Substitutions in an antibody Fv against Protein yippee-like

The starting design is an antibody Fv that sits against its target, Protein yippee-like from Bilateria, using loops from both its heavy and light chains. All structures and binding outcomes here are computed predictions, not measurements.

Target: VPSSYLPNCHRTYSCIHCRAHLANHDELISKSFQGSQGRAYLFNSVVNVGCGPAEERVLLTGLHAVADIYCENCKTTLGWKYEHAFESSQKYKEGKFIIELAHMIKDNGWE

Starting design: VH: EVQLVQSGAEVKKPGSSVKVSCKASGGNFFTSGFSWVRQAPGQGLEWMGGIAIYDGTTNYAQKFQGRVTITADESTSTAYMELSSLRSEDTAVYYCARKELFSTEDQSPSWGQGTLVTVSS VL: NFMLTQPHSVSESPGKTVTISCTRSSGSIDDEFVYWYQQRPGSAPTTVIYRDDKRPSGVPDRFSGSIDSSSNSASLTISGLKTEDEADYYCQSYDQSVKVDVFGGGTKLTVL

Co-folded model of the target and the binder:
Amino acid sequence: VPSSYLPNCHRTYSCIHCRAHLANHDELISKSFQGSQGRAYLFNSVVNVGCGPAEERVLLTGLHAVADIYCENCKTTLGWKYEHAFESSQKYKEGKFIIELAHMIKDNGWE
Amino acid sequence: EVQLVQSGAEVKKPGSSVKVSCKASGGNFFTSGFSWVRQAPGQGLEWMGGIAIYDGTTNYAQKFQGRVTITADESTSTAYMELSSLRSEDTAVYYCARKELFSTEDQSPSWGQGTLVTVSS
Amino acid sequence: NFMLTQPHSVSESPGKTVTISCTRSSGSIDDEFVYWYQQRPGSAPTTVIYRDDKRPSGVPDRFSGSIDSSSNSASLTISGLKTEDEADYYCQSYDQSVKVDVFGGGTKLTVL
């Protein structure tokens, strides 16, 4: 049944350098994060992403263990994964992924 | 499904204060943000302020800064809004609204039923 | 600090389609999610669209939301209009720079 009002594909974010699929828009939690390269998005889950070693960092919201994340295809830096939050008020972030907007583009399903 | 139940209507004198409660059930209270929005008779929705439960951060519309205080009690899953120095133009229906801040579950905002506050001498 | 501008009123016949616009005055409409609320006379608002284009459970699929970056606006589209759709409609977004919610002024939809 053709209908311009009923898209059947996921809207996706892809790596800006190699176009590998990184995340579905349905997994986007928040647009209100900030990285070193500007605005960043918090995702519940991502794909085609490799993780570096977890390192403890003091963030504005307290001590966290975070791992840098990279595009698995081209190895460009994307952002970080929250591995552990030491403050109980921040544990909601554990297992979530930050990708900076500078490293991704809107790809499929946006029209 | 997140449901919000507000305290009952109030009649207040000018110069007094009112405190409206908003009890949430369902969803995750800790990861919620609550907003207080009022509507004067015949007018649109006017945002007053909000609270993010997880860190207690409050933000207020400039118009209400200094008169409004928004708080929450995690143990009872209840958000509160207190408006002081009431004037007749504060007569309105006061709504609470809840949004999920951090989960992919329960993301659709919920609205309370509204609380009529009448300020008259 | 930005504003969200909506038409004051719109009208259309039953069975037809209406679109209500919500234009952001500064910064990008894409910066934060847009929400749409329906308020029938005498009732509390209810959510008809959240996070730009998602429908809550129970909202008919004839309601849809969209974002247009080129006009810096969001739109609520209601197809197959029914008389029960007659209501006020509000858009809402968030201003991260000052950490406040921003509501549009509301649009009265009349179904003739």
């Amino acid at each position: 049944v053709p209908s311009s009002y009923l898209p059947n594909c996921h809207r996706t974010y892809s790596c800006i350098h190699c176009r590998a699929h990184l995340a579905n828009h349905d997994e986007l939690i928040s647009k209100s994060f900030q990285g070193s390269q500007g605005r960043a998005y918090l995702f519940n889950s991502v794909v085609n992403v490799g993780c570096g070693p977890a390192e403890e960092r003091v963030l504005l919201t307290g001590l966290h263990a975070v791992a840098d994340i990279y595009c698995e295809n081209c190895k460009t830096t994307l952002g970080w994964k929250y591995e552990h939050a030491f403050e109980s008020s921040q544990k909601y972030k554990e297992g979530k992924f930050i990708i900076e907007l500078a490293h991704m583009i809107k790809d499929n399903g946006w029209e | 499904e997140v449901q919000l139940v507000q305290s009952g209507a109030e009649v207040k004198k000018p110069g007094s204060s009112v405190k409206v409660s908003c009890k949430a059930s369902g969803g995750n209270f800790f990861t919620s943000g609550f907003s207080w929005v009022r509507q004067a008779p015949g007018q649109g929705l006017e945002w007053m302020g909000g609270i993010a439960i997880y860190d207690g951060t409050t933000n207020y519309a400039q118009k209400f800064q200094g008169r409004v205080t928004i708080t929450a009690d995690e143990s009872t899953s209840t958000a509160y809004m207190e408006l002081s120095s009431l004037r007749s133009e504060d007569t309105a229906v006061y709504y609470c609204a809840r949004k999920e801040l951090f989960s992919t579950e329960d993301q659709s905002p919920s609205w309370g039923q509204g609380t009529l506050v009448t300020v008259s001498s | 600090n930005f504003m969200l501008t909506q038409p004051h009123s719109v009208s259309e016949s039953p069975g037809k389609t209406v679109t209500i616009s919500c234009t952001r005055s500064s910064g990008s409409i894409d910066d934060e999610f847009v929400y749409w609320y329906q308020q029938r006379p005498g009732s509390a608002p209810t959510t008809v669209i959240y996070r730009d284009d998602k429908r809550p459970s129970g909202v008919p699929d004839r309601f849809s939301g969209s974002i247009d970056s080129s006009s810096n606006s969001a739109s609520l589209t209601i197809s197959g209009l029914k008389t029960e759709d007659e209501a006020d409609y509000y858009c809402q977004s968030y201003d991260q720079s000052v950490k406040v919610d921003v509501f549009g002024g509301g649009t009265k939809l009349t179904v003739l």

Numbering runs sequentially along each chain, without an antibody scheme. The heavy chain supplies packing: Phe30 against target Ser89, Tyr54 and Phe102 against target Tyr92, and Thr104 against target Asn44. The light chain is more polar, with salt bridges from its Asp30, Glu32, Asp52, Asp53 and Lys54 to target Lys106, Arg39, Lys31, Arg11 and Asp26, respectively.

Is predicted complex formation favoured or disfavoured by heavy Tyr54 to Arg with light Phe33 to Tyr? Strongly disfavoured. The original rings lie against target Tyr92 and target Leu28 and Lys31, respectively. The variant has no reliable pose, so neither substitution can be singled out, and the starting design remains the current lead.

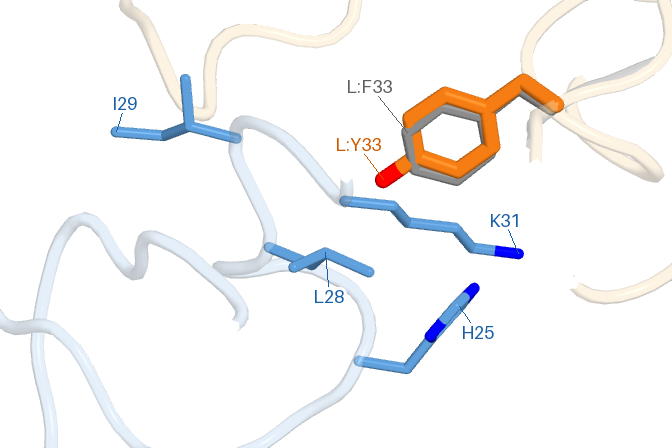
Light Phe33 to Tyr on the earlier pose, with the old side chain gray, the new one orange, and target Leu28, Lys31 and neighbours blue. Here and below, any dashes link polar atoms that lie close in one sampled model; some don't hold up in repeat predictions, and the text doesn't count them.

Is heavy Tyr54 to His predicted to bind better than the current lead, worse, or the same? Better, and it is carried forward. Both rings rest on target Tyr92. The smaller imidazole may fit more comfortably, though the contacts do not explain the gain.

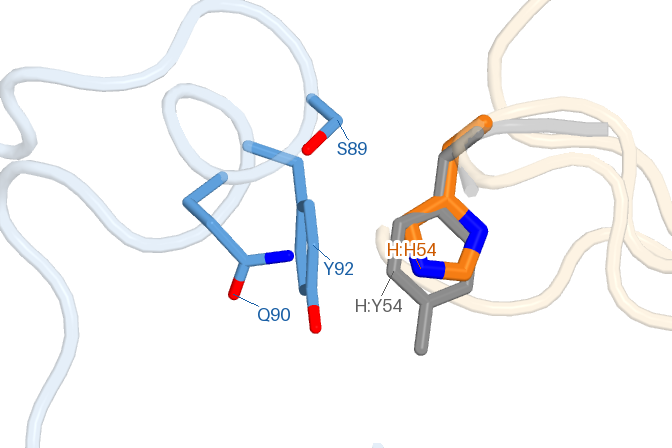
Heavy Tyr54 to His beside target Ser89, Gln90 and Tyr92.

Does a variant with light Asp31 to Gln, Glu32 to Ser and Arg51 to Tyr at least match the current lead in predicted binding? No, it falls far short. The two acidic residues engage target Arg39, while light Arg51 hydrogen-bonds to the backbone of target Leu28 and Ile29. With all three charges removed, no dependable pose emerges.

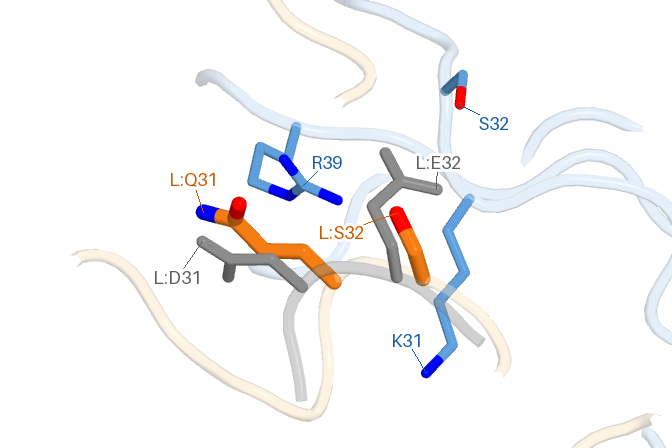
Light Asp31 to Gln and Glu32 to Ser on the earlier pose, near target Lys31, Ser32 and Arg39.

Is heavy Thr104 to Lys with light Glu32 to Asp positive, negative or null for predicted affinity? Positive, most likely, and both are kept. The lysine retains the contact with target Asn44 and reaches target Glu27 to form a salt bridge. The shorter aspartate gives up bonds to target Ser32 and Arg39, while light Gln96 gains a hydrogen bond to the backbone of target Lys31. The new charge pair may help, but its share is not isolated.

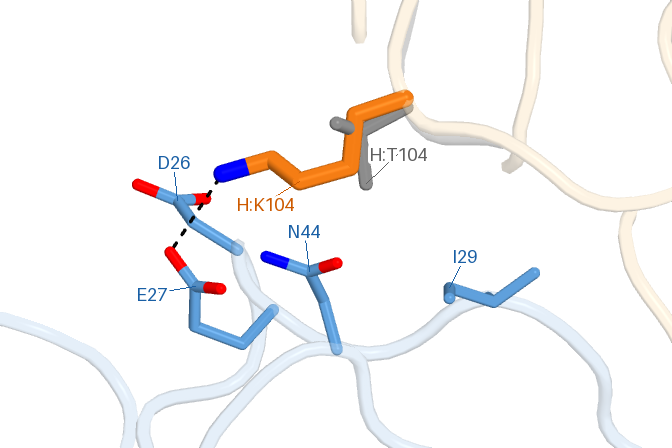
Heavy Thr104 to Lys among target Asp26, Glu27, Ile29 and Asn44.

Do light Asp30 to Pro and Asp32 to Glu favour or disfavour the modelled complex? Neither; it fares about the same, and the current lead stays. Proline trades bonds to target Lys31 and Lys106 for packing against target Arg11 and Trp110, and the glutamate pairs with target Lys31. The pose shifts, with heavy Thr31 replacing heavy His54 against target Tyr92. Gains and losses appear to cancel.

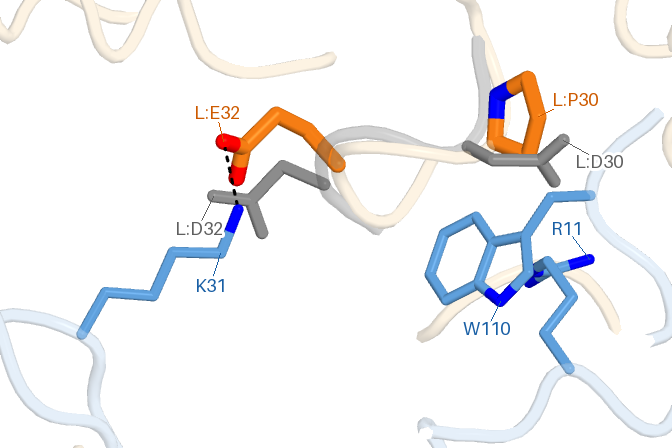
Light Asp30 to Pro and Asp32 to Glu on the new pose, near target Arg11, Lys31 and Trp110.

Is predicted binding better, worse or the same with heavy Lys104 to Thr, heavy Ser108 to Val and light Asp30 to Pro? Better, and all three enter the current lead. The pose shifts, and proline again meets target Arg11 and Trp110, now with a backbone hydrogen bond to target His25. Heavy Thr104 forgoes the salt bridge to target Glu27 and nestles against target Ile29 and Asn44. Heavy position 108 makes no lasting contact before or after. Heavy Phe30 and Thr31 take over from heavy His54 at target Tyr92. The gain may reflect this overall reseating, with no one substitution earning the credit.

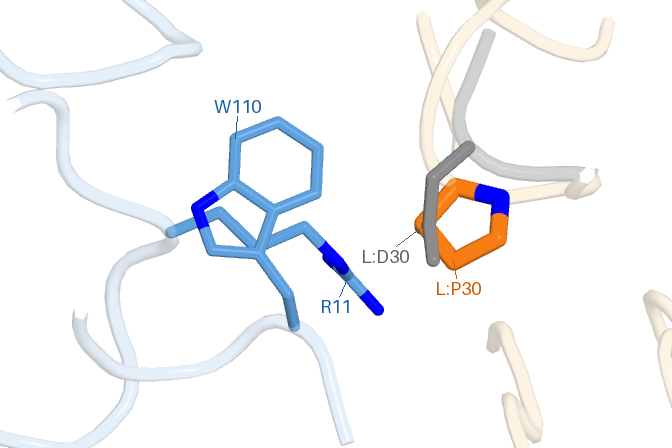
Light Asp30 to Pro on the new pose, beside target Arg11 and Trp110.

Is light Asp31 to Ser expected to clear the bar set by the current lead? No, it misses widely. The aspartate now forms a salt bridge with target Lys106 and a backbone hydrogen bond to target Lys31. Serine is shorter and neutral, and the variant cannot be placed with confidence, suggesting that the charge pair anchors this loop.

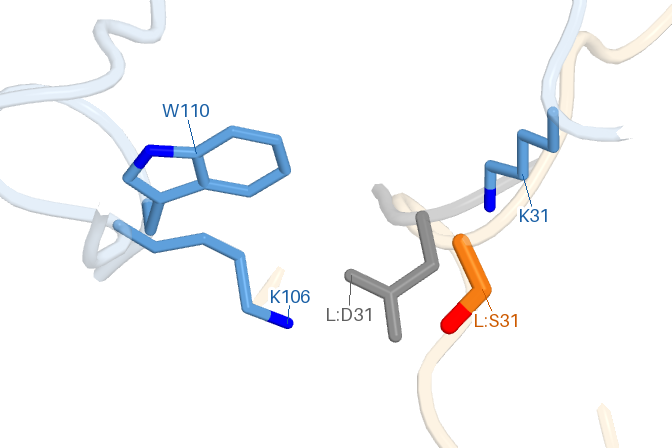
Light Asp31 to Ser on the earlier pose, near target Lys31, Lys106 and Trp110.

How does light Phe33 to Tyr alone rate for predicted affinity: positive, negative or null? Strongly negative, most likely. Tyrosine keeps the packing against target His25 and adds a hydrogen bond to its backbone, while heavy Thr104 exchanges target Asn44 for Glu27. These contacts do not explain so large a loss, but they show that an extra hydrogen bond need not improve a design.

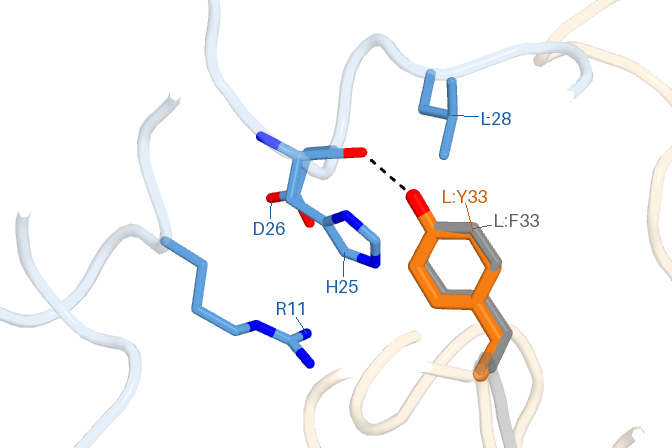
Light Phe33 to Tyr among target Arg11, His25, Asp26 and Leu28.

Is the computed complex favoured or disfavoured by heavy Thr31 to Arg, light Asp32 to Gly and light Gln96 to Lys? Heavily disfavoured, with no trustworthy pose. In the current lead, heavy Thr31 touches target Tyr92, light Asp32 pairs with target Lys31, and light Gln96 leans on that same lysine. Removing an acid and adding a positive charge beside it is plausibly costly, though the bulky arginine may also contribute.

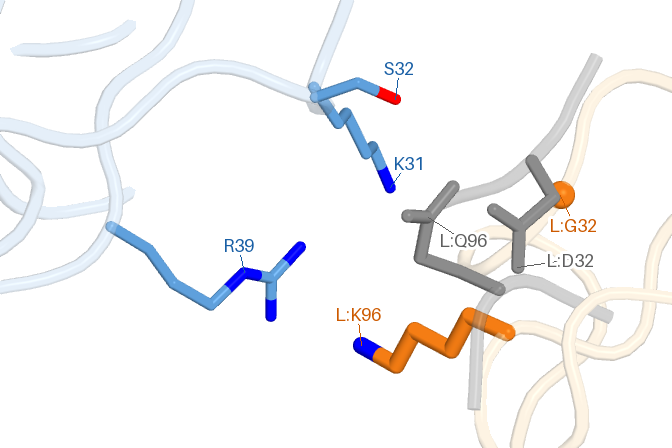
Light Gln96 to Lys and Asp32 to Gly on the earlier pose, near target Lys31, Ser32 and Arg39.

Does light Lys54 to Ala leave modelled binding better, worse or the same? Far worse. Alanine cannot keep the salt bridge to target Asp26. The pose shifts, light Pro30 loses target Arg11 and His25, and heavy Phe102 loses target Ser30, so this one charge pair seems to position several loops.

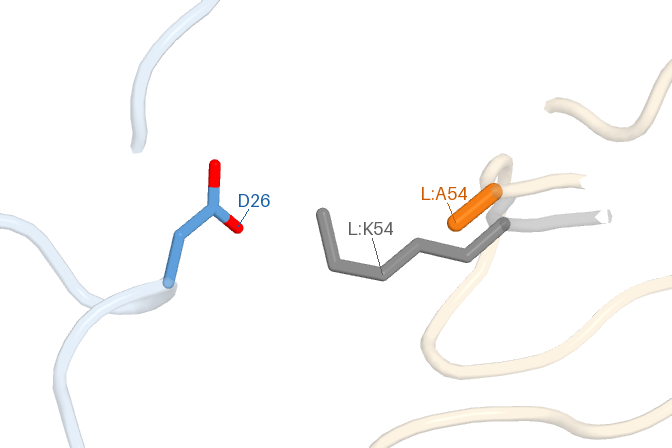
Light Lys54 to Ala beside target Asp26.

Are heavy Leu101 to Asp and Phe102 to Ser expected to give a binder at least as good as the current lead? No, it falls well below, without a convincing pose. The leucine only grazes the target, but the phenylalanine lies against target Ser30, Phe33 and Tyr92. Losing that aromatic packing is a likely cause, although the added charge may matter too.

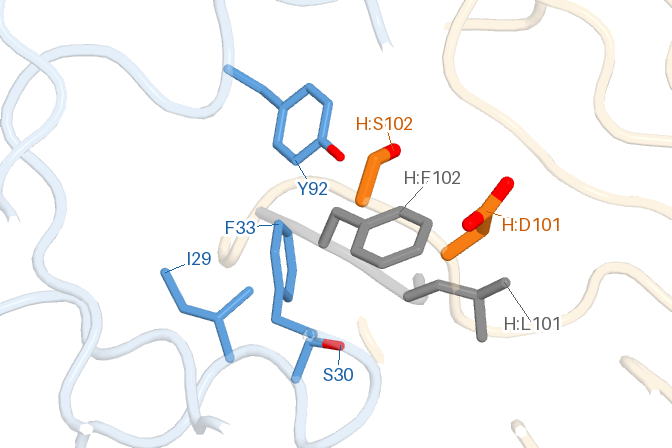
Heavy Phe102 to Ser and Leu101 to Asp near target Ile29, Ser30, Phe33 and Tyr92.

Taken together, are heavy Phe30 to Arg, light Pro30 to Asp and light Gln96 to Ile positive, negative or null for computed affinity? Very negative, most likely. Where the phenylalanine covers target Ser89 and Tyr92, arginine only brushes Ser89. The aspartate trades the proline's contacts for a backbone hydrogen bond to target Lys31, and light position 96 moves from target Lys31 to Ser32 and Arg39. In the shifted pose, heavy Phe102 also loses target Ser30 and Phe33, so lost packing may outweigh the new contacts.

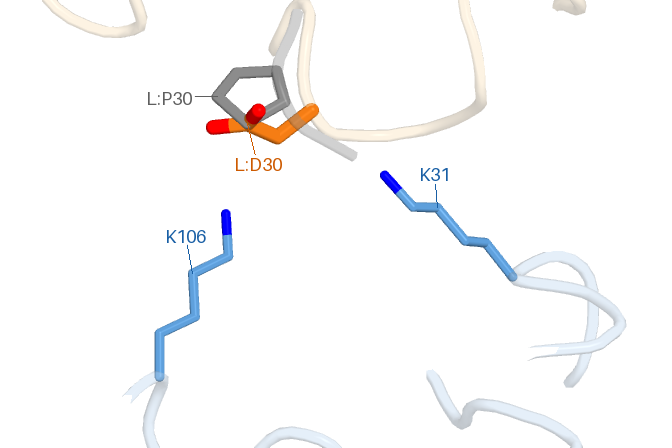
Light Pro30 to Asp on the new pose, near target Lys31 and Lys106.

Does heavy Phe30 to Leu with light Asp32 to Lys favour or disfavour predicted complex formation? It sharply disfavours it, leaving the pose uncertain. Leucine removes a ring from beside target Ser89 and Tyr92, and lysine reverses the charge that pairs with target Lys31. Repulsion is a reasonable explanation, but the two effects are not separated.

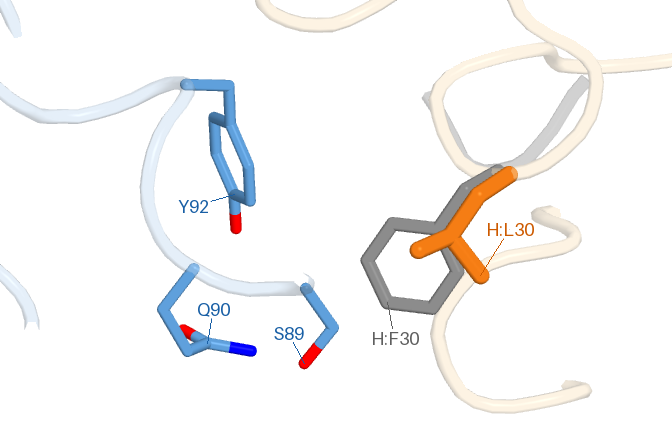
Heavy Phe30 to Leu on the earlier pose, near target Ser89, Gln90 and Tyr92.

With heavy His54 to Ile and Thr104 to Gln, is expected binding better, worse or the same? Much worse. Isoleucine presses against target Tyr92, which the histidine now hardly reaches. Glutamine keeps target Asn44 and hydrogen-bonds to target Glu27, but loses the threonine's contact with target Ile29. The contacts offer no clear reason for such a drop.

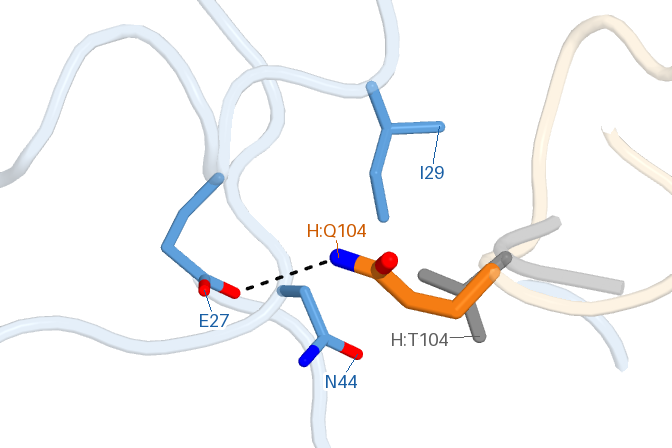
Heavy Thr104 to Gln among target Glu27, Ile29 and Asn44.

Does light Arg51 to Leu reach the current lead's standard of predicted binding? No, it falls far short. Arginine hydrogen-bonds to the backbone of target Asp26 and Leu28. A leucine side chain cannot donate such bonds, which may be why no reliable pose forms.

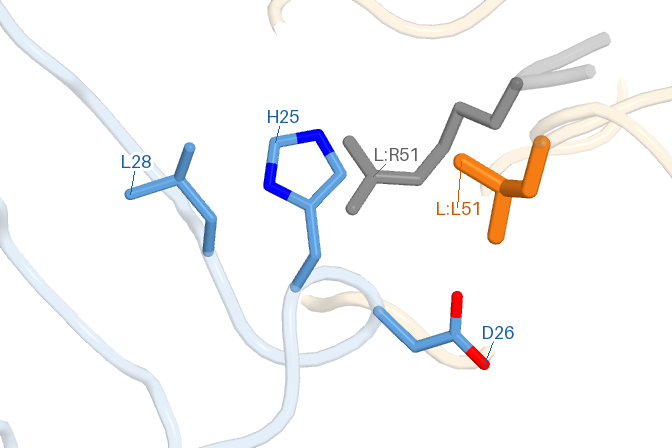
Light Arg51 to Leu near target His25, Asp26 and Leu28.

Is the combination of heavy His54 to Ile, heavy Leu101 to Met and light Arg51 to Tyr positive, negative or null for modelled affinity? Strongly negative, most likely, with the pose unresolved. Both original heavy residues only skim the target, whereas the arginine holds its backbone. The result fits the other losses of light Arg51, though the heavy substitutions may share the blame.

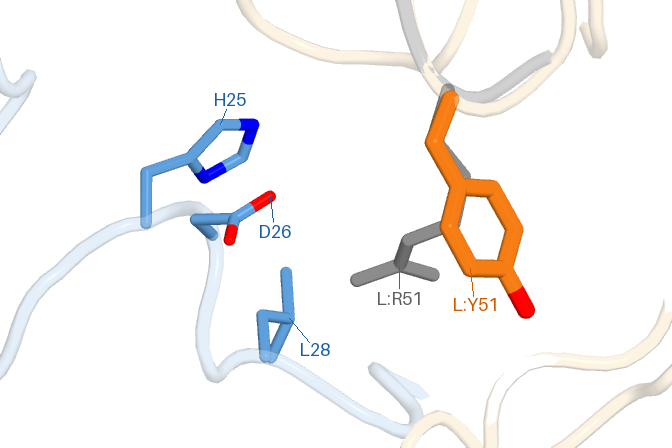
Light Arg51 to Tyr on the earlier pose, near target His25, Asp26 and Leu28.

The best design overall differs from the start by heavy Tyr54 to His, heavy Ser108 to Val, light Asp30 to Pro and light Glu32 to Asp. It is predicted to bind far better than the start, through a confidently modelled interface.

Final design: VH: EVQLVQSGAEVKKPGSSVKVSCKASGGNFFTSGFSWVRQAPGQGLEWMGGIAIHDGTTNYAQKFQGRVTITADESTSTAYMELSSLRSEDTAVYYCARKELFSTEDQVPSWGQGTLVTVSS VL: NFMLTQPHSVSESPGKTVTISCTRSSGSIPDDFVYWYQQRPGSAPTTVIYRDDKRPSGVPDRFSGSIDSSSNSASLTISGLKTEDEADYYCQSYDQSVKVDVFGGGTKLTVL

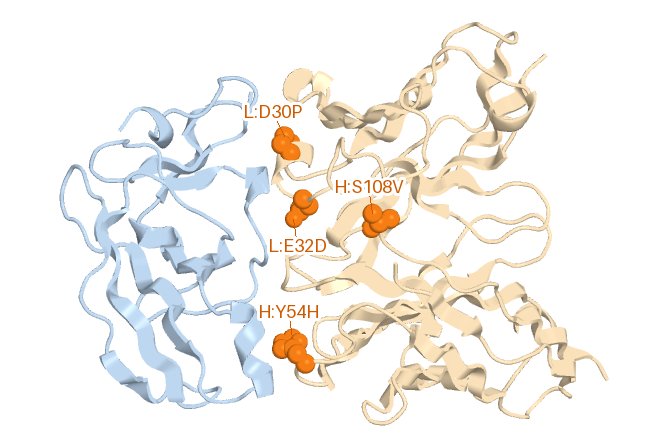
The final complex, with the target pale blue, the binder pale orange and side chains that differ from the start as orange spheres.

Against this target, the predictions favour complementary polar groups on the light chain: aspartates at 31 and 32 for target Lys106 and Lys31, lysine at 54 for target Asp26, and arginine at 51 for the nearby target backbone. They also favour light Pro30 against target Arg11 and Trp110, at least alongside its accompanying substitutions, and light Phe33 against target His25. On the heavy chain, the preferred arrangement has aromatic Phe30 and Phe102 and compact Thr31 around target Tyr92, with Thr104 against target Ile29 and Asn44. The clearest changes to avoid are removing the charged side chains of light Asp31, Arg51 or Lys54 and adding a hydroxyl to light Phe33. On evidence from combined substitutions only, the predictions also disfavour losing either of those heavy phenylalanines or placing positive charge beside target Lys31.